Side-chain swaps in a minibinder against a DUF3828 domain-containing protein

The target is a DUF3828 domain-containing protein from a bacterium of the FCB group, and the sequence used may be one domain of a longer chain. Its site is a largely nonpolar surface formed by helices and loops, with a more polar set of strands alongside. The binder is a helical chain of 69 residues. All structures and binding outcomes here come from computational prediction, and none has been measured in an assay.

Target sequence: MRGMALFGIVLLFSVSAFSNDARSEAMIRTEVQLFMEALKNGDGVSAAMHFSSEAMVQVNAMLNSVKQSFERDPESTLRRLSNAGYTVDTEVLEDWQVADYLAETLSLPMISARYAPYELNIISVSIDGRSAVVDMIFRTAAGAEIPQEALLDYENDLWKISSFMGITAFP

Starting binder: RRFRRLERLFRRLASSDDPDLRRLPKVARFEYDRIRRYYVKHGGSDEDVEEVLSHHFFIRRVFFRVLLD

Here is the predicted structure of the unmutated complex.
């Protein structure tokens, strides 16, 4: 009796409900987990790839301000970047695109040092059309639990992070 | 304690002659207020809210420090 009921349930599920909501939730969980793994390993290049194009607009505005500062006062700007931990010279800075700036920022040792000891636990994923909210907890080495929230948007057949940890699509 | 540093950074950006820098704390403060209201609504203590905001804005503070002297 159990085997036949289970088999029937699987057949009814597999075509409609499983392909849409379960697939989207699985993609969203994977995106957040891969982002956090990259961040904890100091792999800012991989981490940066998880952000939506709208979140990149905000980062690009900050990069443009850095480049304008560089045009006005190159020595001061390079000093501030060096003091923050970036390894960059004039030629590298002039060629930076937004993805490079974000990837270099997320690769900073202070970032991975902060998050490497944390354990991520995803509590829930709430999907509303092409938007999603992920509620999660960071568990610190000391056992403290810190609630966190990520927002994602469905973009070009992928779920991308639009807001998480201070990187956001909002102007 | 960490919020005092973030508030100082917001004030320095808001006082900038650069209109792009003046705009940045408006967005960040909107998110700050939204996150604070969310966690207070769900029973968070002031200390819990401060800890959450410290983690949320940690990376953003790196960006802000590069933009300021």
């Amino acid at each position: 009796m159990r085997g036949m009921a289970l088999f029937g349930i699987v057949l009814l599920f597999s075509v409609s409900a499983f392909s849409n909501d379960a697939r989207s939730e699985a993609m969203i969980r994977t995106e957040v987990q891969l982002f956090m793994e990259a961040l904890k390993n100091g792999d800012g290049v991989s981490a940066a790839m998880h952000f939506s194009s709208e979140a990149m607009v905000q980062v690009n505005a900050m990069l443009n301000s850095v480049k304008q500062s560089f045009e006005r006062d190159p020595e001061s700007t390079l000093r501030r970047l060096s003091n923050a931990g970036y390894t960059v010279d004039t030629e590298v800075l002039e060629d930076w695109q937004v993805a490079d700036y974000l990837a270099e920022t997320l690769s900073l040792p202070m970032i991975s040092a902060r998050y490497a000891p944390y354990e991520l636990n995803i509590i829930s994923v709430s999907i509303d059309g092409r938007s999603a909210v992920v509620d999660m907890i960071f568990r610190t080495a000391a056992g403290a639990e810190i609630p966190q929230e990520a927002l994602l948007d469905y973009e070009n057949d992928l779920w991308k992070i639009s807001s998480f940890m201070g990187i956001t699509a909002f102007p | 304690r960490r919020f005092r540093r973030l508030e100082r950074l917001f004030r320095r950006l808001a006082s900038s002659d650069d209109p792009d820098l003046r705009r940045l704390p408006k967005v960040a403060r909107f998110e700050y207020d939204r996150i604070r209201r969310y966690y207070v609504k769900h029973g968070g203590s002031d200390e819990d809210v401060e800890e959450v905001l410290s983690h949320h804005f940690f990376i953003r503070r790196v960006f802000f420090r590069v933009l300021l002297d």

In the starting model, the binder's third helix runs from target I146 and R114, across target I111 and M165, to target M62 and R80. The second helix reaches target F170, E149 and P147. Below, target residues are always labelled as such, and all others belong to the binder. Each mutant is made from, and compared with, the working design, meaning the best one so far.

With D18L, S54K, I59P and R60Y in place, the binder is predicted to bind far worse, and the starting design stays. Originally, S54 hydrogen-bonds to target R114, I59 rests among target L106, I111, M165 and I167, and R60 hydrogen-bonds to the backbone of target G166; D18 only grazes the site. The mutant has no reliable placement. Lysine might be repelled by target R114, but the swaps cannot be judged separately.

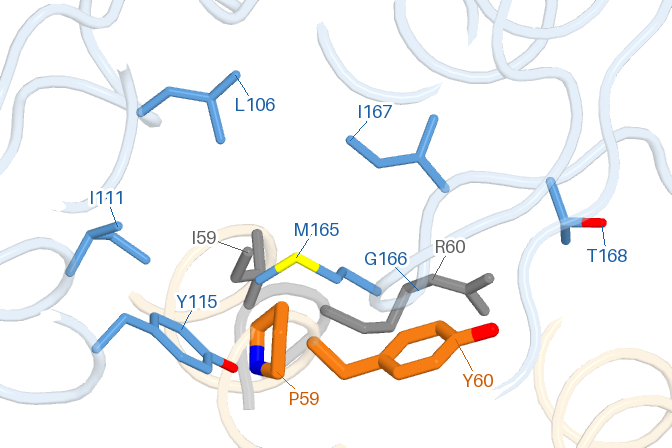
I59P and R60Y near target L106, I111, M165 and G166, with old side chains in gray, new ones in orange and target residues in blue. Here and below, any dashes link polar atoms that lie close in one sampled model; the text counts only contacts that most of the models share.

With F58L and F63M, the modelled binder holds the target more firmly, and this mutant becomes the working design. Both swaps replace third-helix rings with aliphatic side chains. L58 keeps target I111, R114 and Y115 but leaves target M110. M63 keeps target V59, M62, Y101 and T105 and also reaches target L102, perhaps because a flexible chain follows this surface more closely. Elsewhere, R23 gains a hydrogen bond to the backbone of target P171, while D69 loses its salt bridge with target R80.

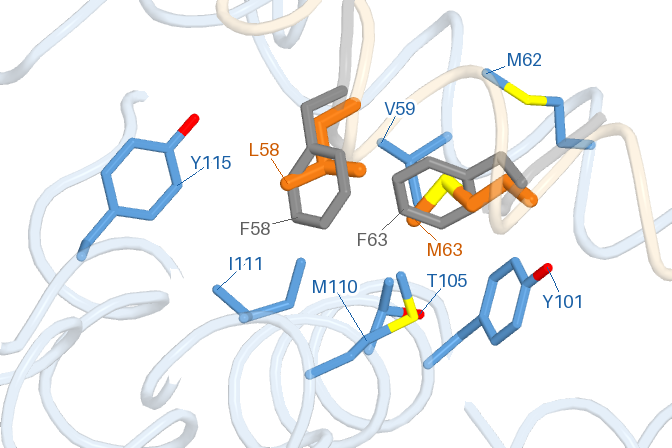
F63M and F58L with target V59, M62, Y101, T105, I111 and Y115.

L21W and V66L together give what is predicted to be a far poorer binder than the working design. L21, in the second helix, lies against target A61 and S65, and V66, late in the third, against target L81 and Y86. Both replacements remain nonpolar but need more room. Crowding is possible, although the mutant's position is too uncertain to show it.

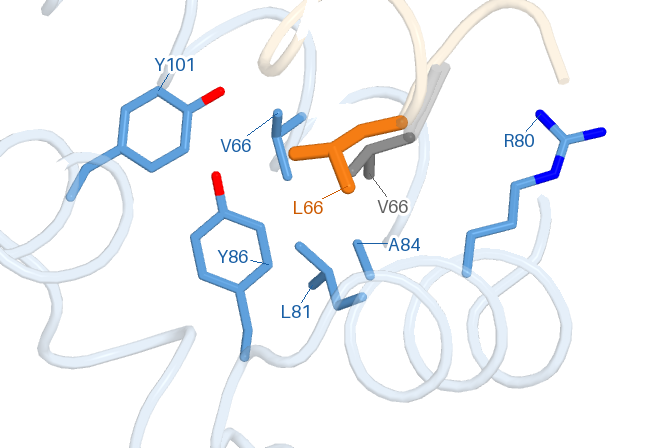
V66L beside target R80, L81, A84 and Y86.

For L13Y with E51K, predicted binding suffers greatly. L13, in the first helix, only brushes target S65, while E51, early in the third, leans on target I146. The charge reversal adds to an already arginine-rich binder, but no dependable complex emerges, and these sparse contacts do not explain the loss.

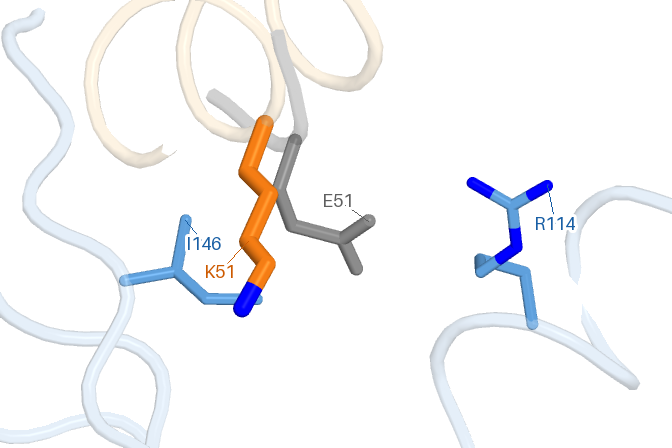
E51K near target R114 and I146.

Once D18Q and H56N are introduced, the binder is expected to bind far worse. D18 is a loop residue just within reach of target N64, and H56 forms a backbone-to-backbone hydrogen bond with target G166. Asparagine could in principle keep that bond, so the contacts leave it unclear why the model cannot settle on a complex.

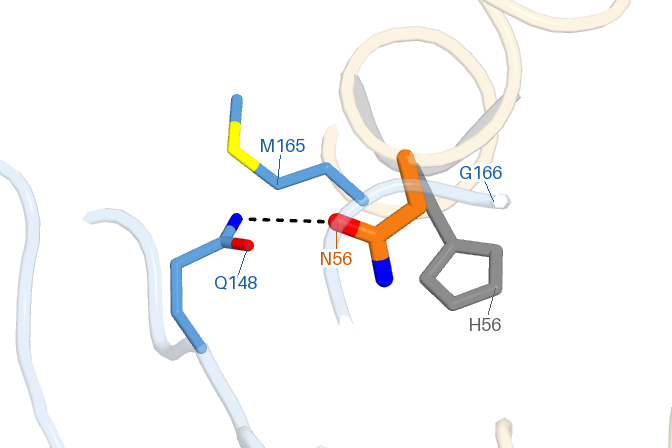
H56N with target Q148, M165 and G166.

With L21E, L24V, R34N and Y39R, all in the second helix, the computed hold on the target is much weaker. The two leucines cover target A61 and its surroundings, R34 forms a salt bridge with target E149, and Y39 lies against target P147. The mutant cannot be placed with confidence. It gives up both nonpolar surface and a complementary charge, and either could matter.

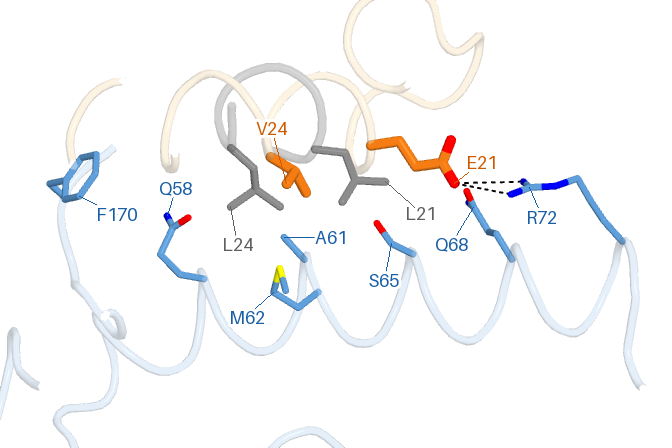
L21E and L24V near target Q58, A61, M62, S65 and F170.

The set V27H, I59L, V62Y and L67I yields a far poorer predicted binder. H27 loses target P171, and I67 loses target V66. L59 keeps the nonpolar partners of isoleucine and adds a backbone hydrogen bond to target M165, while Y62 spreads from target M110 to target L108 and I111. The gains may come with an unfavorable shift, since L58 leaves target R114 and E31 approaches the like charge of target E149.

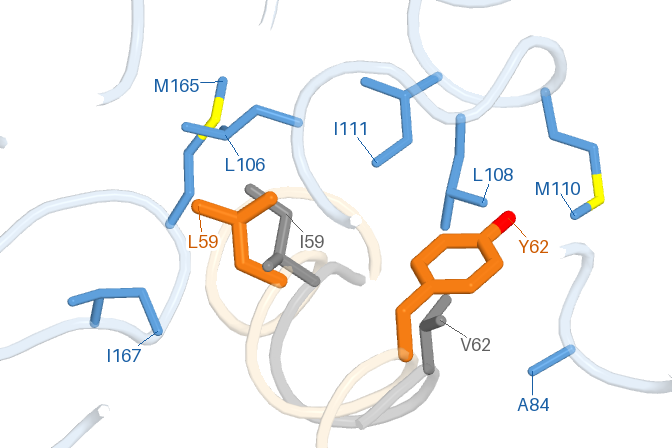
I59L and V62Y among target L106, L108, M110, I111, M165 and I167.

In the case of M63S and R65K, modelled binding falls sharply. M63 occupies the patch around target V59, M62 and Y101, whereas R65 scarcely meets target A84 and M110. No trustworthy arrangement is found for the mutant. Since lysine preserves the charge and small, polar serine would leave the patch uncovered, M63S is the likelier cause, though it is not tested alone.

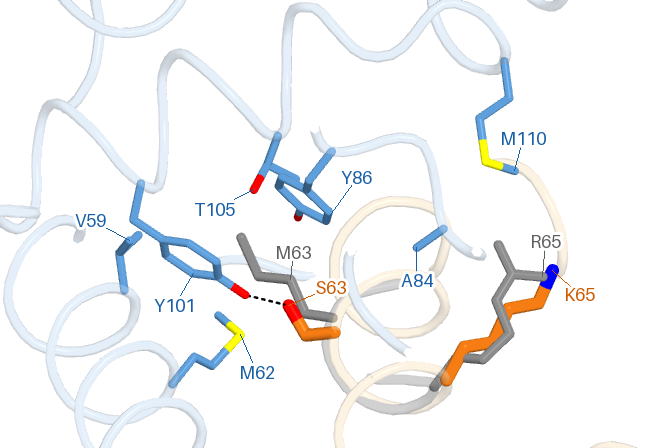
M63S and R65K with target V59, M62, A84, Y101 and M110.

With L13F and V66S in place, the binder is predicted to bind worse. F13 makes no lasting contact, where leucine had little to lose. S66 retains the backbone hydrogen bond to target R80 but gives up valine's contacts with target L81 and Y86, and the return of the D69 salt bridge with target R80 does not compensate. Taken with V66L, this suggests that the position suits a compact nonpolar side chain.

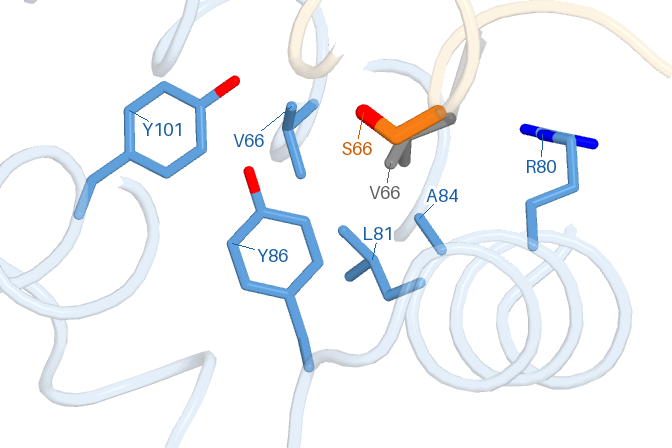
V66S beside target R80, L81, Y86 and Y101.

Carrying H55P and F64E, the binder is computed to hold the target far less firmly. H55 hydrogen-bonds to target R114 and Y115 and lies against target Y118 and I146, while F64 touches target M62. The mutant's pose is unresolved. Proline lacks histidine's hydrogen-bonding groups and may disturb the helix here, and glutamate offers a charge to a nonpolar partner.

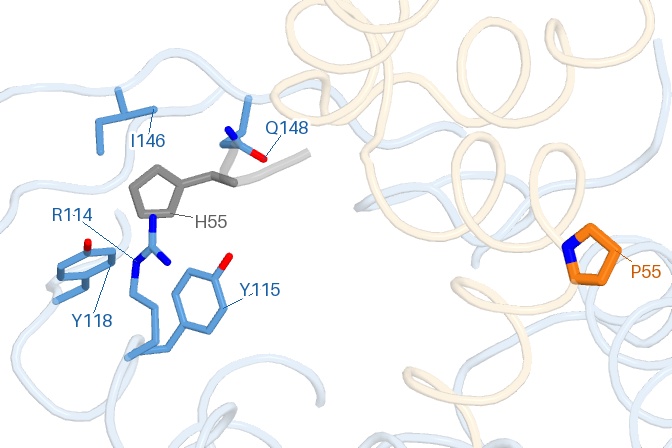
H55P, laid onto the earlier design's pose, with target R114, Y115, Y118 and I146.

Pairing H55A with L67F gives a design expected to bind far more poorly than the working design. A55 keeps only the backbone hydrogen bond to target Y115, losing everything the histidine ring supplied. F67 meets target S65 and V66, just as leucine does. Because alanine suits helices, the losses at position 55 may reflect the missing ring, but L67F could also contribute.

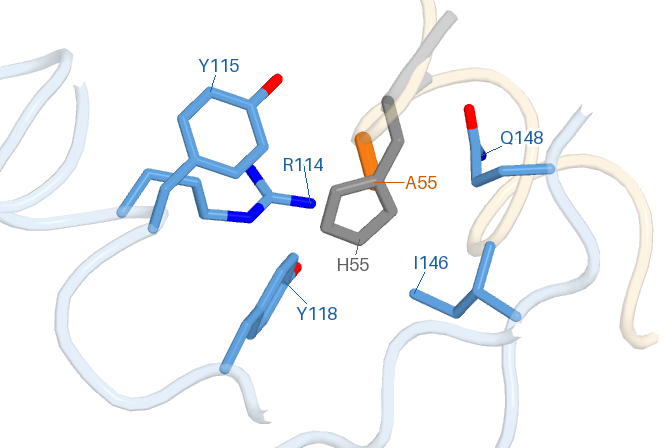
H55A with target R114, Y115, Y118, I146 and Q148.

As for E51Y with F64I, predicted binding drops steeply. The original residues sit at opposite ends of the third helix, E51 on target I146 and F64 on target M62. Both replacements could in principle suit such nonpolar partners, yet the mutant finds no convincing position, and the contacts offer no explanation.

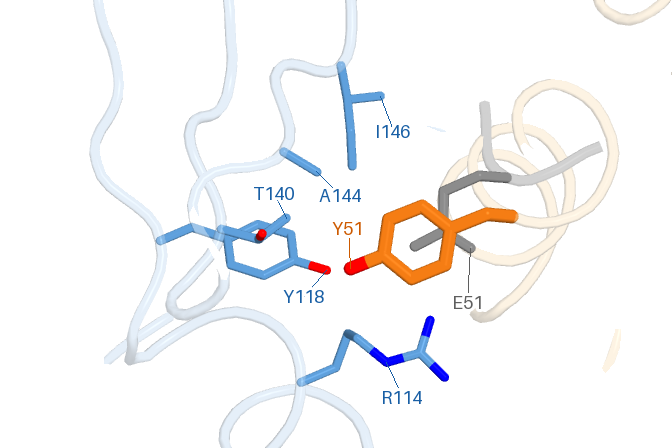
E51Y near target R114, Y118, T140, A144 and I146.

With L24I, F30A, S54N and R65S in place, the binder is predicted to bind better, and all four swaps enter the working design. I24 trades target Q58 and F170 for target M62 while staying on target A61. Position 30 has no stable contact before or after, and N54 and S65 only skim the target. The benefit may be indirect, as the second helix makes new contacts: E31 with target T168, Y38 with target D135, and R34, by a hydrogen bond, with target S163. H56 meanwhile loses its bond to target G166. No single swap can be credited.

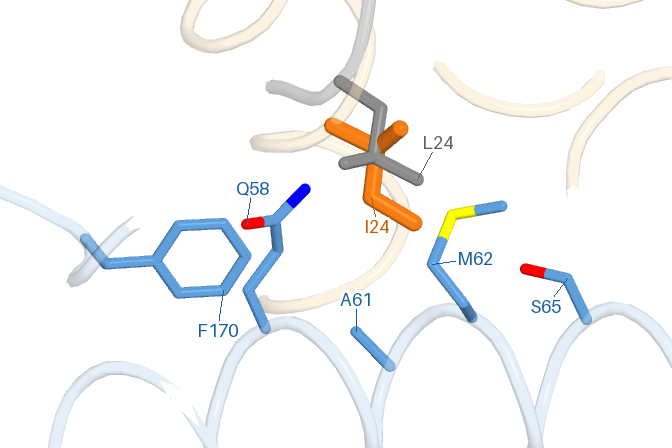
L24I with target Q58, A61, M62, S65 and F170.

Given L21F, F57Y, I59M and R60Y, the modelled binder holds the target much less firmly. F21 extends from target A61 to target M62 and S65, while I24 is dislodged from target A61 and M62, suggesting that the ring crowds its neighbor. Y57 loses phenylalanine's contact with target G166, and Y60 keeps arginine's. M59 exchanges target I167 for target I111.

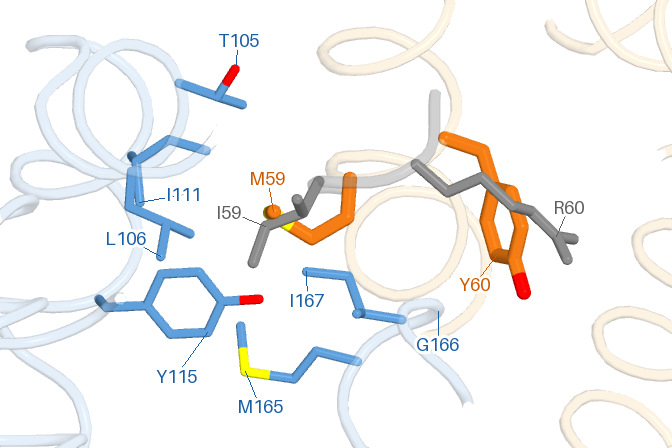
I59M and R60Y with target L106, I111, M165, G166 and I167.

Combining L21Y, R34V, N54D and R60F produces a far poorer predicted binder. Y21 moves from target A61 to target S65, and V34 forfeits both the salt bridge with target E149 and the hydrogen bond to target S163. Y38 also loses target D135. D54 gains a salt bridge with target R114, and F60 adds target M62 and M165, but these gains apparently do not offset the loosening of the second helix.

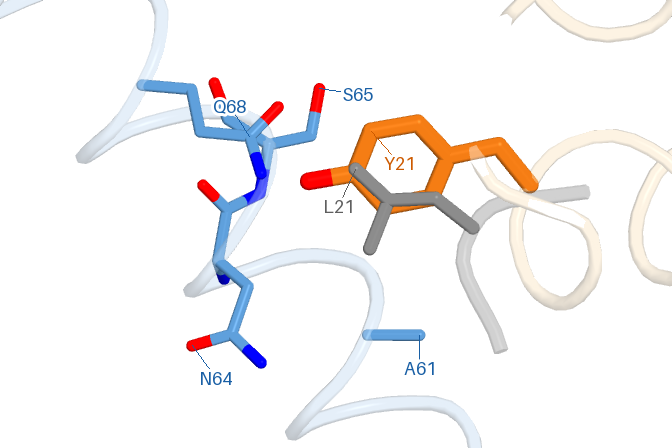
L21Y beside target A61, N64, S65 and Q68.

With I35V and I59P, predicted binding improves, and both swaps are carried forward. I35 only grazes target E149, and the shorter valine has no regular partner. P59 keeps target L106 and M165 and exchanges target I167 for target I111, while H56 gains a backbone hydrogen bond to target Y115. Proline often strains a helix, but here its compact ring may fit the nonpolar hollow or favor a useful bend; methionine reached the same partners in a mutant that fared badly. The loss in the first mutant, which also carried I59P, therefore probably reflects the accompanying swaps or the different background.

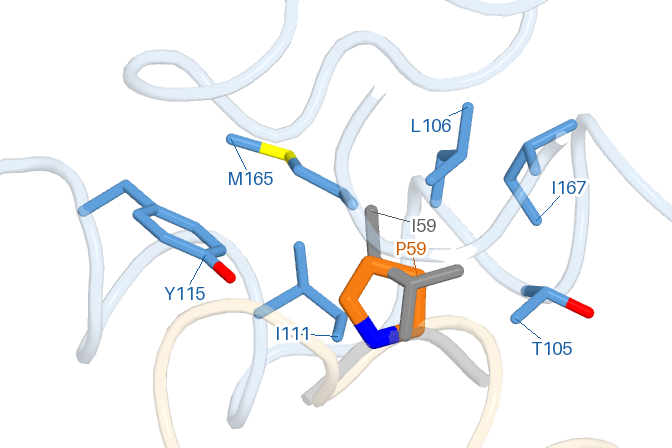
I59P among target T105, L106, I111, M165 and I167.

When D20Y, L21M, R23N and Y38W are made, the binder is expected to bind far worse. Y20 adds target V57 and A61, and M21 adds target M62, but N23 loses arginine's hydrogen bond to the backbone of target P171. W38 keeps only target P147, whereas tyrosine also touches target E149 and hydrogen-bonds to target D135 and the backbone of target Q148. The added nonpolar contact seems a poor exchange for these polar links.

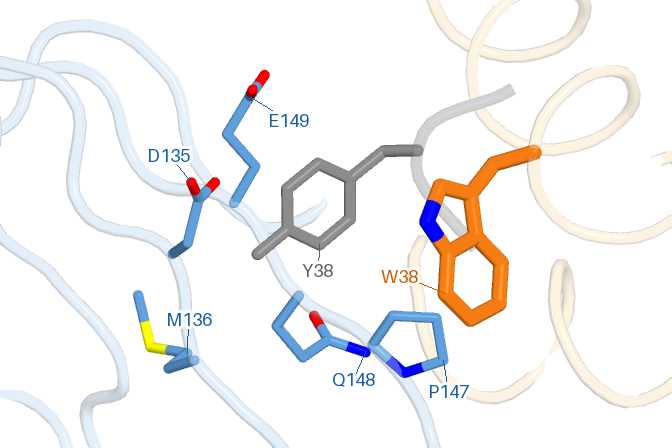
Y38W with target D135, P147, Q148 and E149.

With A28N and L67F, the computed hold on the target is far weaker. A28 has no consistent contact, and N28 only just reaches target Q58. F67 keeps target S65 and V66 but loses leucine's contact with target M62, and the adjacent V66 comes away from target V66 and Y86. L67F has now appeared in two poor mutants, suggesting that a ring fits this end of the helix badly.

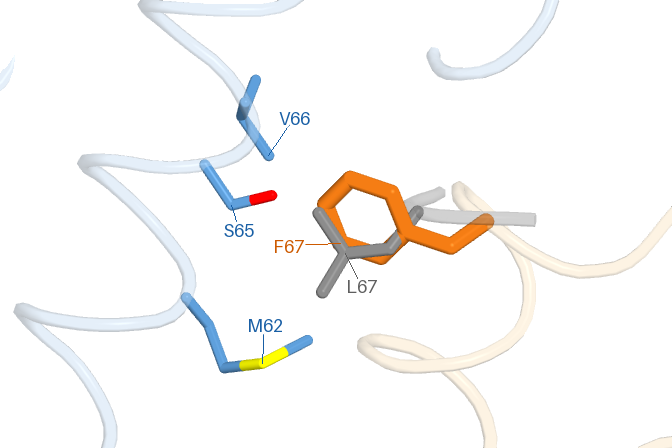
L67F beside target M62, S65 and V66.

The best design overall carries L24I, F30A, I35V, S54N, F58L, I59P, F63M and R65S. It has a confidently modelled interface and is predicted to bind far better than the starting design.

Final binder: RRFRRLERLFRRLASSDDPDLRRIPKVARAEYDRVRRYYVKHGGSDEDVEEVLNHHFLPRRVMFSVLLD

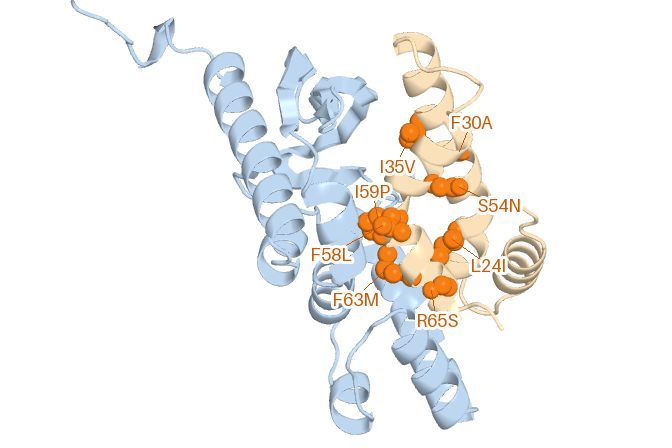
The whole final complex, with the target in pale blue, the binder in pale orange and side chains that differ from the start as orange spheres.

For this target, the predictions favor modestly sized nonpolar side chains along the third helix: L58 and P59 at target I111, M63 at target V59, M62 and Y101, V66 at target L81 and Y86, and L67 at target M62 and V66. In the second helix, they favor L21 at target A61 and I24 and V27 at target F170. The polar margins are served by side chains with well-placed hydrogen-bonding groups: R23 to the backbone of target P171, R34 to target E149 and S163, Y38 to target D135 and Q148, and H55 to target R114, with H56 reaching the backbone of target M165.

The predictions disfavor aromatic rings at binder positions 21, 60 and 67, serine at 63 or 66, and loss of R34, Y38 or H55. Because every swap comes with others, these preferences remain inferences. Extra bulk often adds contacts while predicted binding falls, so the better guide appears to be a close fit that leaves both helices seated.